# Fitting an antibody to a DUF1801 domain

The surface covered by this antibody was mostly helical: a central helix, the short loop running off its end, and parts of neighbouring helices. It mixed charged side chains with a hydrophobic stretch of methionine, alanine and isoleucine. It belonged to a bacterial DUF1801 domain-containing protein, and the binder was an Fv, a pair of heavy-chain and light-chain variable domains.

Target sequence: MAENKTVKKNNSVEEFLGSVTDPMRKEQCLIINRMMEAITGRKAEMWGESIVGFGDYHYTYASGREGDFFRVGYAPRRQNLSIYIIAGFERYPDLMEKLGKYKTGKSCLYVNKLEDIDMNILSELIRRGFNHFEGIEIKDKTEPKNG

Starting antibody: VH: EVQLVQSGAEVKKPGASVKVSCKASGYTFTDYYIYWVRQAPGQGLEWIGEIDTETSTTNFNEKFKSRATLTVDTSTSTAYLELSSLRSEDTAVYYCARKPGDGYWGQGTLVTVSS VL: DIQMTQSPSSLSASVGDRVTITCKASQNVPLVLAWFQQKPGKAPKGLIRSASTLLSGVPSRFSGSGSGTDFTLTISSLQPEDFATYYCQQLRSALPTFGQGTKVEIK

The two are predicted to dock like this:
Amino acid sequence: MAENKTVKKNNSVEEFLGSVTDPMRKEQCLIINRMMEAITGRKAEMWGESIVGFGDYHYTYASGREGDFFRVGYAPRRQNLSIYIIAGFERYPDLMEKLGKYKTGKSCLYVNKLEDIDMNILSELIRRGFNHFEGIEIKDKTEPKNG
Amino acid sequence: EVQLVQSGAEVKKPGASVKVSCKASGYTFTDYYIYWVRQAPGQGLEWIGEIDTETSTTNFNEKFKSRATLTVDTSTSTAYLELSSLRSEDTAVYYCARKPGDGYWGQGTLVTVSS
Amino acid sequence: DIQMTQSPSSLSASVGDRVTITCKASQNVPLVLAWFQQKPGKAPKGLIRSASTLLSGVPSRFSGSGSGTDFTLTISSLQPEDFATYYCQQLRSALPTFGQGTKVEIK
């Protein structure tokens, strides 16, 4: 599956961030990187070619195929900063209401500038989203309900 | 069990250099950064810098950047701090610590700089 | 640079007392704050990361709270082994800075 990408052991987050040419975007990435490291207690790792991820959780499909995925992360994009909270946002409506100016997908916030959002609210989203996966393993990820 | 074991105390003269080692055990060395922090007698904690043990990428407090060198030897799971052009105000206990997670520190290495 | 200012610089308390130590940052530090304990002649020991997350093996009488610029470490019932100096540290900036420390002494 696409989310089952191999993480190269010698891929450097520092080299990746060094390739970000916009100084403002690079500084925003460094701020988020330090925030996620402190909140999660995990070292930043590359996931695929462009996502910096923190922590992991294990899952197994009904077929028996297995994989790992990151819990929270970010990616510098040309037009915005993508902030991934894999737990999603549906369980945190009180935080989303207060977060500020953003666009959202399923598990991702799209933020033009960090000044557009409340960083205290973002940090709480990261903490809760990361802890959502603490001590659990996702089994039968696509298992039909007919049990 | 996670351990960080540092080299022994050093006495140096002004202008000399010192190299402090920090040997890690009980975990995968390259999964964590090593931070270096010092504490002058009767003073608080001062961050010197960090090294990514996998890539050897470093980040420094500007105060030390011109005099401090951080290195690692992954084959021995050992991190090193070298501080050059020592002055009397560099007299301190030097600690290594594993980061992130903040739970594990070396026992400290006293470096005394005196004439 | 982000300055961290702890209050008080020192305090005296009795076993069983509730102890509160504050840490004020010169800039917003969104949960990126750790607390450490240091006993005389010993290395620092981590207590709390991310303002409120208790580290493994740390007694539940320790707790952390706060966000933004104002953070608090609380010891709900002080024990004899809690004599130490306590430090906060911000991890938001490229220069992680410590507070100046709060020394906790028994009456």
């Amino acid at each position: 599956m696409a989310e089952n990408k191999t993480v190269k052991k010698n891929n450097s987050v520092e080299e990746f961030l060094g390739s970000v040419t916009d100084p403002m975007r690079k500084e925003q990435c460094l701020i988020i990187n330090r925030m996620m490291e402190a909140i999660t207690g995990r070292k930043a790792e590359m996931w695929g070619e462009s996502i910096v991820g923190f922590g992991d959780y294990h899952y197994t499909y009904a077929s028996g195929r297995e994989g790992d995925f990151f819990r929270v992360g970010y990616a510098p994009r040309r037009q915005n900063l993508s902030i991934y909270i894999i737990a999603g946002f549906e369980r945190y409506p009180d935080l989303m209401e207060k977060l500020g100016k953003y666009k959202t997908g399923k598990s991702c916030l799209y933020v033009n500038k960090l000044e557009d959002i409340d960083m205290n609210i973002l940090s709480e989203l990261i903490r809760r989203g990361f802890n959502h996966f603490e001590g659990i393993e996702i089994k039968d990820k696509t298992e039909p309900k007919n049990g | 069990e996670v351990q960080l074991v540092q080299s022994g105390a050093e006495v140096k003269k002004p202008g000399a250099s010192v190299k402090v080692s920090c040997k890690a055990s009980g975990y995968t060395f390259t999964d964590y950064y090593i931070y270096w922090v010092r504490q002058a007698p009767g003073q608080g904690l001062e961050w010197i810098g960090e090294i990514d043990t996998e890539t050897s990428t470093t980040n420094f407090n500007e105060k030390f950047k011109s005099r401090a060198t951080l290195t690692v030897d992954t084959s021995t799971s050992t991190a090193y701090l070298e501080l050059s052009s020592l002055r009397s105000e560099d007299t301190a206990v030097y600690y290594c610590a594993r980061k992130p997670g903040d739970g594990y520190w070396g026992q400290g290495t006293l470096v005394t700089v005196s004439s | 640079d982000i300055q961290m200012t702890q209050s008080p610089s020192s305090l005296s308390a009795s076993v069983g007392d509730r102890v509160t130590i504050t840490c004020k940052a010169s800039q917003n530090v969104p949960l990126v704050l750790a607390w450490f304990q240091q006993k005389p002649g010993k290395a620092p020991k981590g207590l709390i990361r991310s303002a409120s997350t208790l580290l493994s093996g740390v007694p539940s009488r320790f707790s952390g709270s706060g966000s933004g610029t104002d953070f608090t470490l609380t010891i709900s019932s002080l024990q004899p082994e809690d004599f130490a100096t306590y430090y906060c540290q911000q991890l938001r900036s490229a220069l992680p800075t410590f507070g100046q420390g709060t020394k906790v002494e028994i009456k």

All structures and binding outcomes here came from computation, and none was measured. In each round, a script made one or two swaps in the best design so far, called the working design. Residues are numbered sequentially along each chain, not by an antibody convention.

## Round 1: heavy-chain Pro100→Trp

With heavy-chain Pro100→Trp, the antibody's predicted hold on the target loosened sharply. The proline, in CDR-H3, had rested against the target loop of Gly41, Arg42 and Lys43. Tryptophan lay against target Ala38 instead, while light-chain Ser50 lost its contact with target Ile39 and light-chain Arg92 its backbone hydrogen bond to target Arg34. The large ring probably disturbed the seating of both chains, and proline stayed.

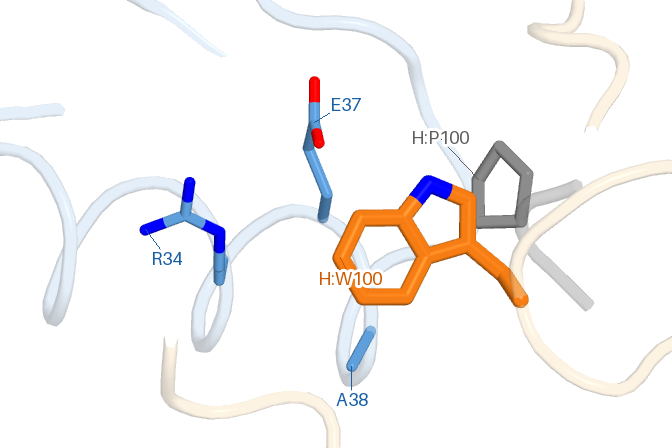
Heavy-chain Pro100→Trp near target Arg34, Glu37 and Ala38, with the old binder laid onto the new pose, the old side chain gray, the new one orange and target residues blue. In every panel, a dashed line is a polar contact in that particular model; some don't hold up in repeat predictions, and the text doesn't count them.

## Round 2: light-chain Val32→Ala and Leu95→Ser

When light-chain Val32→Ala and Leu95→Ser were introduced, the modelled complex was tighter. In CDR-L1, valine had leaned on target Met35 and Ala38, whereas alanine only grazed Ala38. Position 95, in CDR-L3, had no steady target contact before or after.

Elsewhere, heavy-chain Thr57 gained a hydrogen bond to target Glu14, and light-chain Leu31 settled against target Ile39. Smaller side chains may have let the antibody sit more snugly, though neither swap was tested alone. Both entered the working design.

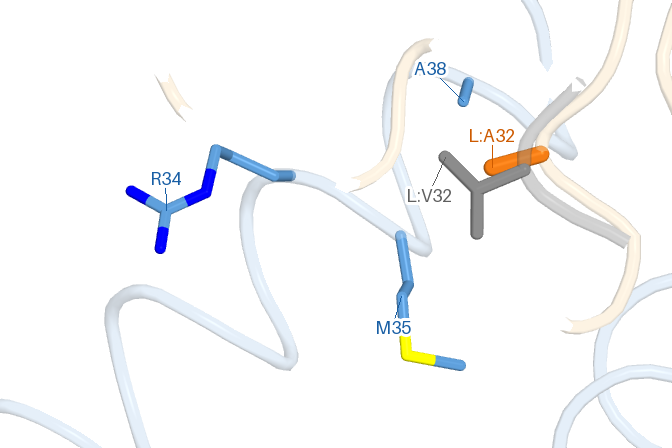
Light-chain Val32→Ala beside target Arg34, Met35 and Ala38.

## Round 3: light-chain Ser52→Tyr and Ser93→Val

When light-chain Ser52→Tyr and Ser93→Val were introduced into the working design, predicted binding was greatly weakened. The serines, in CDR-L2 and CDR-L3, had only brushed target Arg127 and Arg34, respectively, yet the variant could not be placed reliably on the target. Such faint contacts did not explain the loss. Both serines stayed.

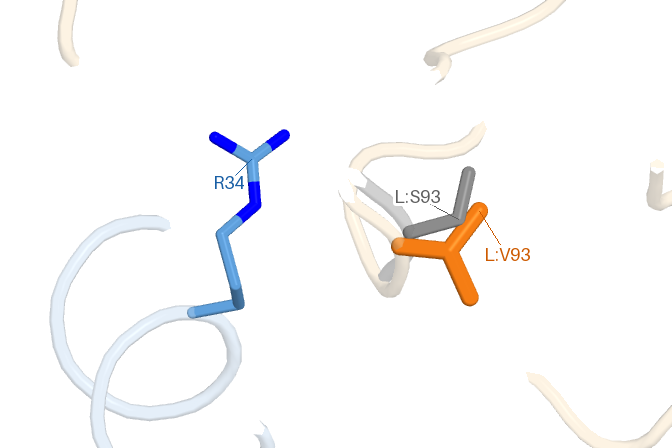
Light-chain Ser93→Val beside target Arg34.

## Round 4: heavy-chain Asp52→Asn

In the heavy-chain Asp52→Asn variant, the computed bond with the target was stronger than in the working design. This CDR-H2 aspartate had formed a salt bridge with target Lys43. Asparagine hydrogen-bonded to that lysine and also to target Glu14, against which it now rested.

An aspartate between a lysine and a glutamate is attracted by one and repelled by the other. A neutral amide of similar size can donate and accept hydrogen bonds, which probably suited both neighbours. The swap was carried forward.

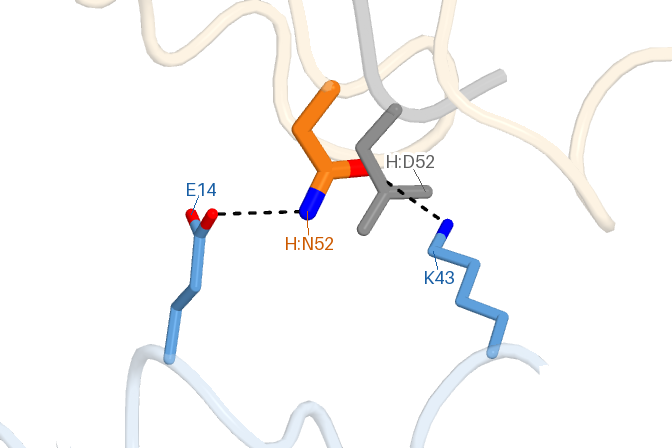
Heavy-chain Asp52→Asn with target Glu14 and Lys43.

## Round 5: light-chain Arg49→Lys and Ser50→Thr

With light-chain Arg49→Lys and Ser50→Thr, the predicted grip slackened severely. The arginine, a framework residue, had hydrogen-bonded to the backbone of target Ile39 and Thr40 and lain against Gly41, at the end of the central helix. The CDR-L2 serine had touched target Ile39.

No dependable binding arrangement emerged, and the pair was dropped. Lysine keeps the charge but lacks arginine's reach and broad hydrogen-bonding head, which may have mattered, as may threonine's extra methyl group.

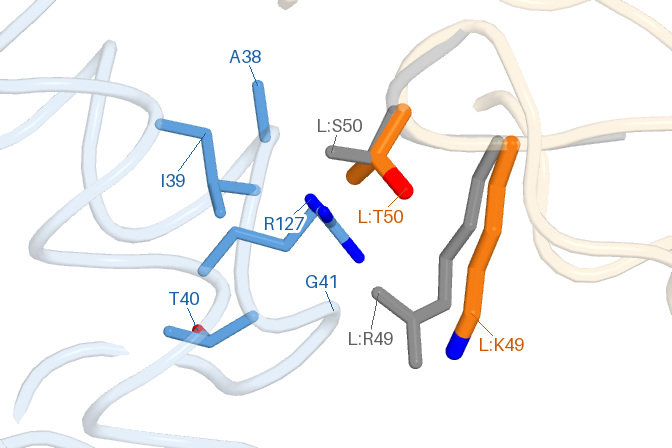
Light-chain Arg49→Lys and Ser50→Thr, laid onto the earlier pose near target Ile39, Thr40 and Gly41.

## Round 6: heavy-chain Thr30→Ile and Tyr33→Phe

When heavy-chain Thr30→Ile and Tyr33→Phe were introduced, the complex was predicted to be far weaker. In CDR-H1, threonine had made a backbone hydrogen bond to target Lys43. Tyrosine had pressed against target Glu37 and Lys43 and hydrogen-bonded to the glutamate.

The variant's placement was uncertain, and it was discarded. Phenylalanine lacks tyrosine's hydroxyl, a plausible cause, although the isoleucine could have contributed.

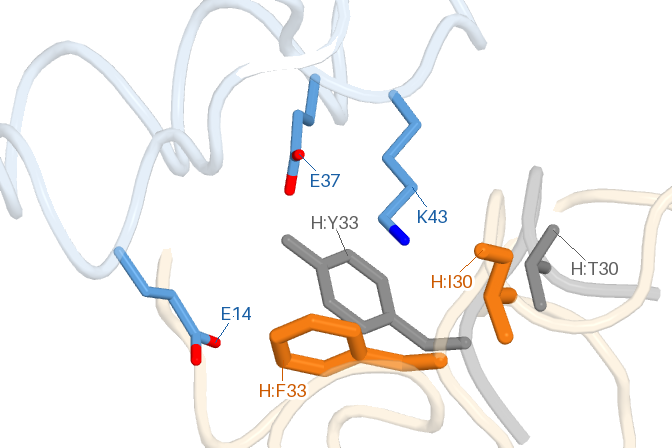
Heavy-chain Thr30→Ile and Tyr33→Phe, laid onto the earlier pose near target Glu14, Glu37 and Lys43.

## Round 7: heavy-chain Asp31→Trp and light-chain Arg49→Ser

Introducing heavy-chain Asp31→Trp and light-chain Arg49→Ser into the working design greatly weakened modelled binding. The CDR-H1 aspartate had only skimmed target Lys43, while the arginine had held the end of the central helix. Serine was probably too short to reach that backbone, but without a trustworthy structure the tryptophan's part remained unclear. Neither swap was kept.

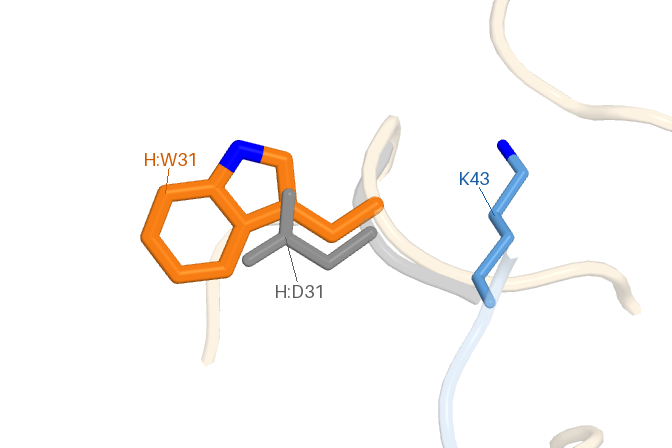
Heavy-chain Asp31→Trp, laid onto the earlier pose beside target Lys43.

## Round 8: heavy-chain Tyr33→Asn and Pro100→Trp

In the variant with heavy-chain Tyr33→Asn and Pro100→Trp, the predicted association was far weaker than in the working design. Both original residues had lain against target Glu37 and Lys43, with proline also covering Gly41 and Arg42. The variant found no convincing fit and was set aside. Tryptophan had already been costly alone in round 1, and a smaller residue at position 33 brought no rescue.

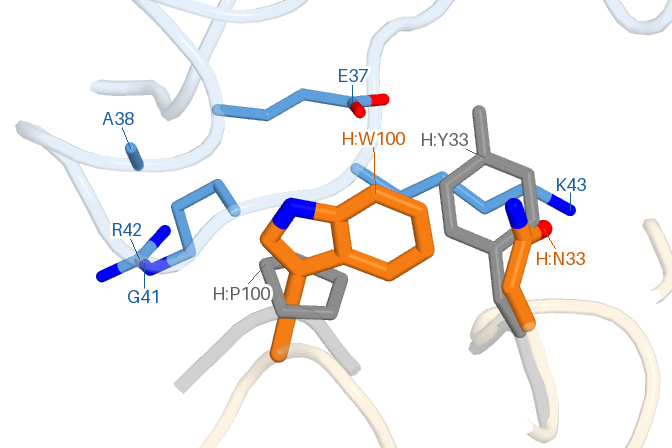
Heavy-chain Tyr33→Asn and Pro100→Trp, laid onto the earlier pose near target Glu37, Gly41, Arg42 and Lys43.

## Round 9: heavy-chain Thr30→Tyr and light-chain Leu31→Phe

With heavy-chain Thr30→Tyr and light-chain Leu31→Phe, the computed hold loosened drastically. Threonine had supplied its backbone hydrogen bond to target Lys43, and the CDR-L1 leucine had nestled among target Ile39, Ser123 and Arg127. An aromatic ring may have been too bulky at either site, but the modelled arrangement was too uncertain to tell. The working design stood.

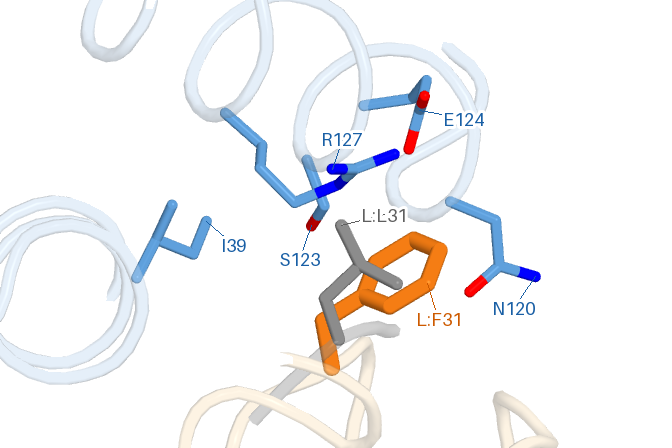
Light-chain Leu31→Phe near target Ile39, Ser123 and Arg127.

## Round 10: heavy-chain Tyr33→Phe and light-chain Ser93→Phe

When heavy-chain Tyr33→Phe and light-chain Ser93→Phe were introduced, the modelled complex was much weaker. The tyrosine's hydrogen bond to target Glu37 was again impossible, and a large ring replaced a serine that had scarcely met target Arg34. No reliable geometry resulted, and both swaps were dropped. The parallel with round 6 suggested that the hydroxyl mattered, without isolating it.

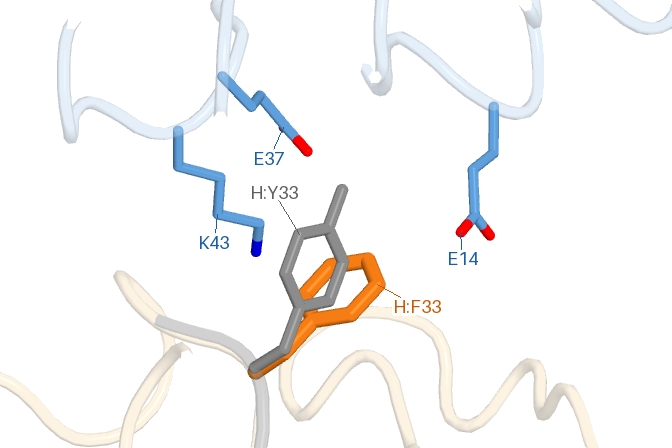
Heavy-chain Tyr33→Phe, laid onto the earlier pose near target Glu14, Glu37 and Lys43.

## Round 11: light-chain Arg49→Ile

When light-chain Arg49→Ile was introduced into the working design, expected binding fell steeply. Isoleucine's side chain could not replace the hydrogen bonds to the backbone of target Ile39 and Thr40, and the antibody had no well-defined position. This lone swap tied the loss to position 49, so arginine stayed. Helix ends often expose backbone carbonyls, which probably favored a long, positive hydrogen-bond donor here.

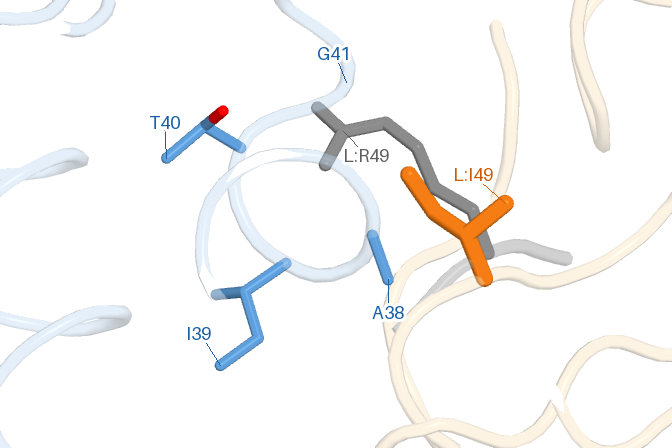
Light-chain Arg49→Ile, laid onto the earlier pose near target Ile39, Thr40 and Gly41.

## Round 12: heavy-chain Asp31→Glu

In the heavy-chain Asp31→Glu variant, the predicted bond with the target was about as strong as in the working design. Aspartate had made only glancing contact with target Lys43. Glutamate sat near the like charge of target Glu45, while light-chain Ser52 gained a hydrogen bond to target Arg127. These effects may have been small or may have cancelled. Aspartate was retained.

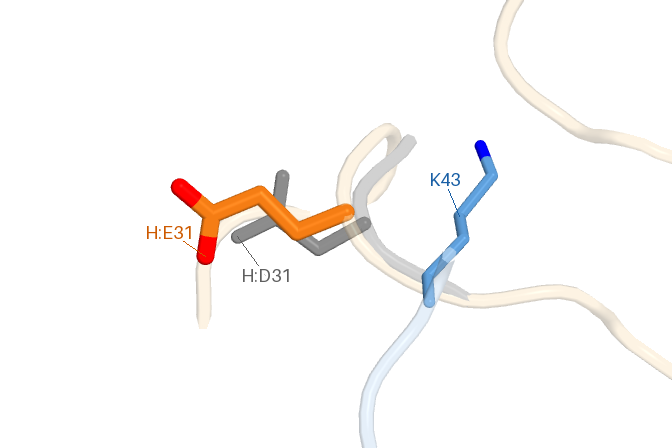
Heavy-chain Asp31→Glu beside target Lys43.

## Round 13: light-chain Arg49→Val

With light-chain Arg49→Val, the modelled hold became far looser. Like isoleucine, valine offered a branched hydrocarbon where arginine had hydrogen-bonded to the target backbone, and it too yielded no credible bound structure. The same missing chemistry was probably responsible, and arginine remained.

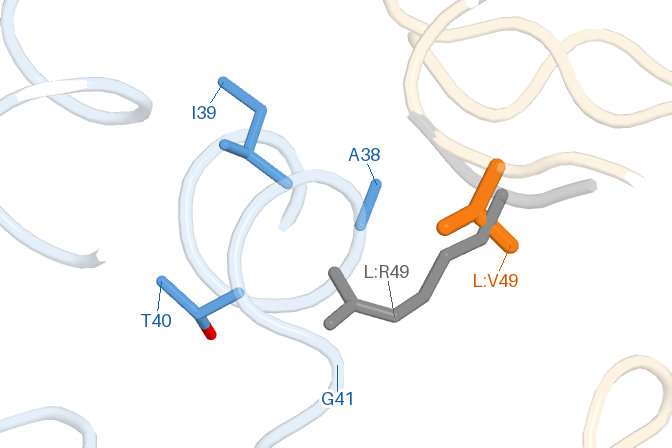
Light-chain Arg49→Val, laid onto the earlier pose near target Ile39, Thr40 and Gly41.

## Round 14: heavy-chain Thr55→Gly and light-chain Arg92→Phe

When heavy-chain Thr55→Gly and light-chain Arg92→Phe were introduced, the predicted complex was tighter. In CDR-L3, phenylalanine preserved the backbone hydrogen bond to target Arg34 and added contact with target Ile31 and Met35. In CDR-H2, glycine gave up the hydrogen bond that threonine had by then formed with target Glu14 and made no steady contact. Light-chain Leu91 also lost its contact with target Ala38.

Covering hydrophobic surface with a ring plausibly outweighed those losses, though glycine's flexibility could also have helped. Both swaps joined the working design.

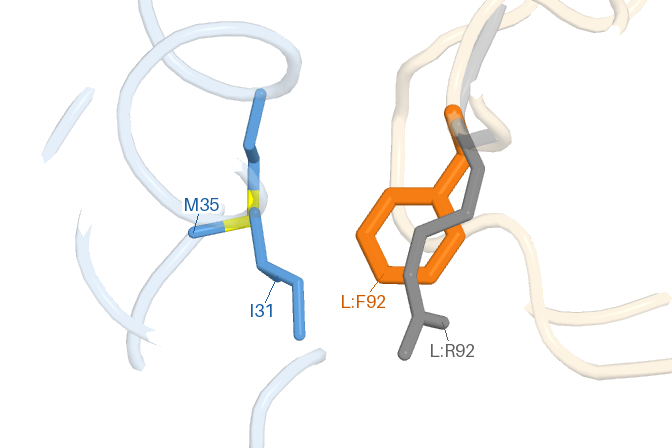
Light-chain Arg92→Phe with target Ile31 and Met35.

## Round 15: heavy-chain Tyr33→Trp and light-chain Leu31→Val

Introducing heavy-chain Tyr33→Trp and light-chain Leu31→Val into the working design sharply weakened computed binding. Tryptophan kept none of tyrosine's steady contacts with target Glu37 and Lys43. The shorter valine still met target Ile39 and Ser123 but no longer reached Arg127. Either loss could have mattered, and new contact between light-chain Arg49 and target Thr40 did not compensate. The pair was rejected.

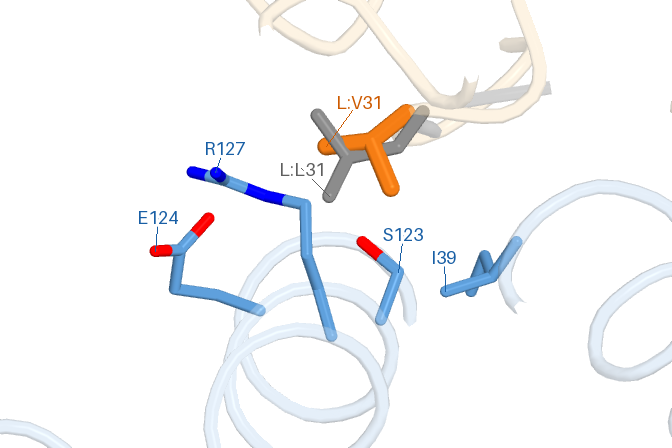
Light-chain Leu31→Val near target Ile39, Ser123 and Arg127.

## Round 16: heavy-chain Tyr33→Arg and light-chain Arg49→Asp

In the variant with heavy-chain Tyr33→Arg and light-chain Arg49→Asp, predicted binding was far weaker than in the working design. The new arginine traded tyrosine's hydrogen bond and packing for a salt bridge with target Glu37. The new aspartate lost the bonds to the helix end and merely grazed target Ala38.

Target Lys43 gained packing and a salt bridge with heavy-chain Asp31 but lost its hydrogen bonds with heavy-chain Thr30 and Asn52. The added charge pairs apparently could not replace what had gone, and neither swap was kept.

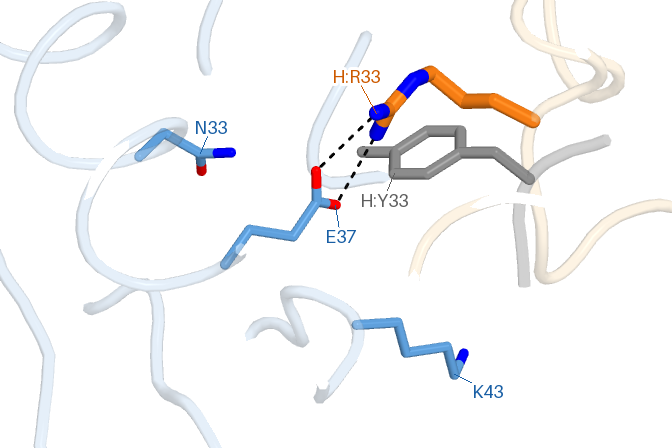
Heavy-chain Tyr33→Arg near target Asn33, Glu37 and Lys43.

## The resulting design

The best design was the one from round 14, predicted to bind far better than the start and with a confidently modelled interface. It carried heavy-chain Asp52→Asn and Thr55→Gly, plus light-chain Val32→Ala, Arg92→Phe and Leu95→Ser.

Final antibody: VH: EVQLVQSGAEVKKPGASVKVSCKASGYTFTDYYIYWVRQAPGQGLEWIGEINTEGSTTNFNEKFKSRATLTVDTSTSTAYLELSSLRSEDTAVYYCARKPGDGYWGQGTLVTVSS VL: DIQMTQSPSSLSASVGDRVTITCKASQNVPLALAWFQQKPGKAPKGLIRSASTLLSGVPSRFSGSGSGTDFTLTISSLQPEDFATYYCQQLFSASPTFGQGTKVEIK

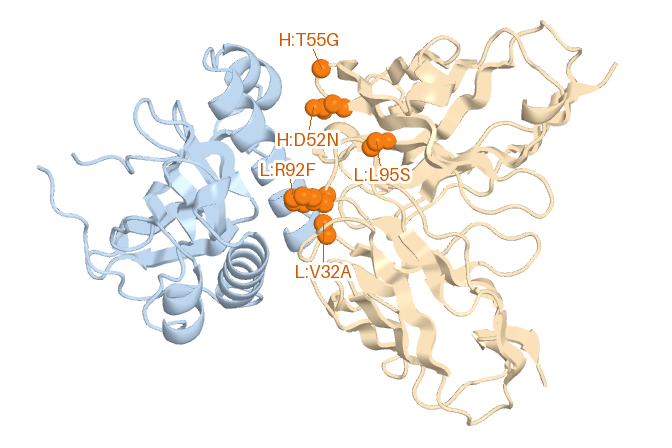
The whole final complex, with the target pale blue, the binder pale orange and side chains that differ from the start as orange spheres.

## What this target wanted from a binder

At the end of the central helix, the predictions favored light-chain Arg49, whose long side chain could hydrogen-bond to the backbone of target Ile39 and Thr40. Against the following loop they preferred compact heavy-chain Pro100 to tryptophan. At target Glu37 they appeared to favor the ring and hydroxyl of heavy-chain Tyr33, although that residue was never changed alone.

Between target Glu14 and Lys43, a neutral amide at heavy-chain position 52 did better than an acid, with heavy-chain Glu54 still supplying a salt bridge to the lysine. On the hydrophobic side, the favored design set light-chain Phe92 against target Ile31 and Met35 and light-chain Leu31 against target Ile39, with a small alanine at light-chain position 32. Those hydrophobic preferences rested on paired swaps and were less certain.

The predictions argued against replacing light-chain Arg49 or heavy-chain Tyr33, putting a bulky ring at heavy-chain position 100, and assuming that lightly touching residues, such as light-chain Ser52 and Ser93, were free to grow.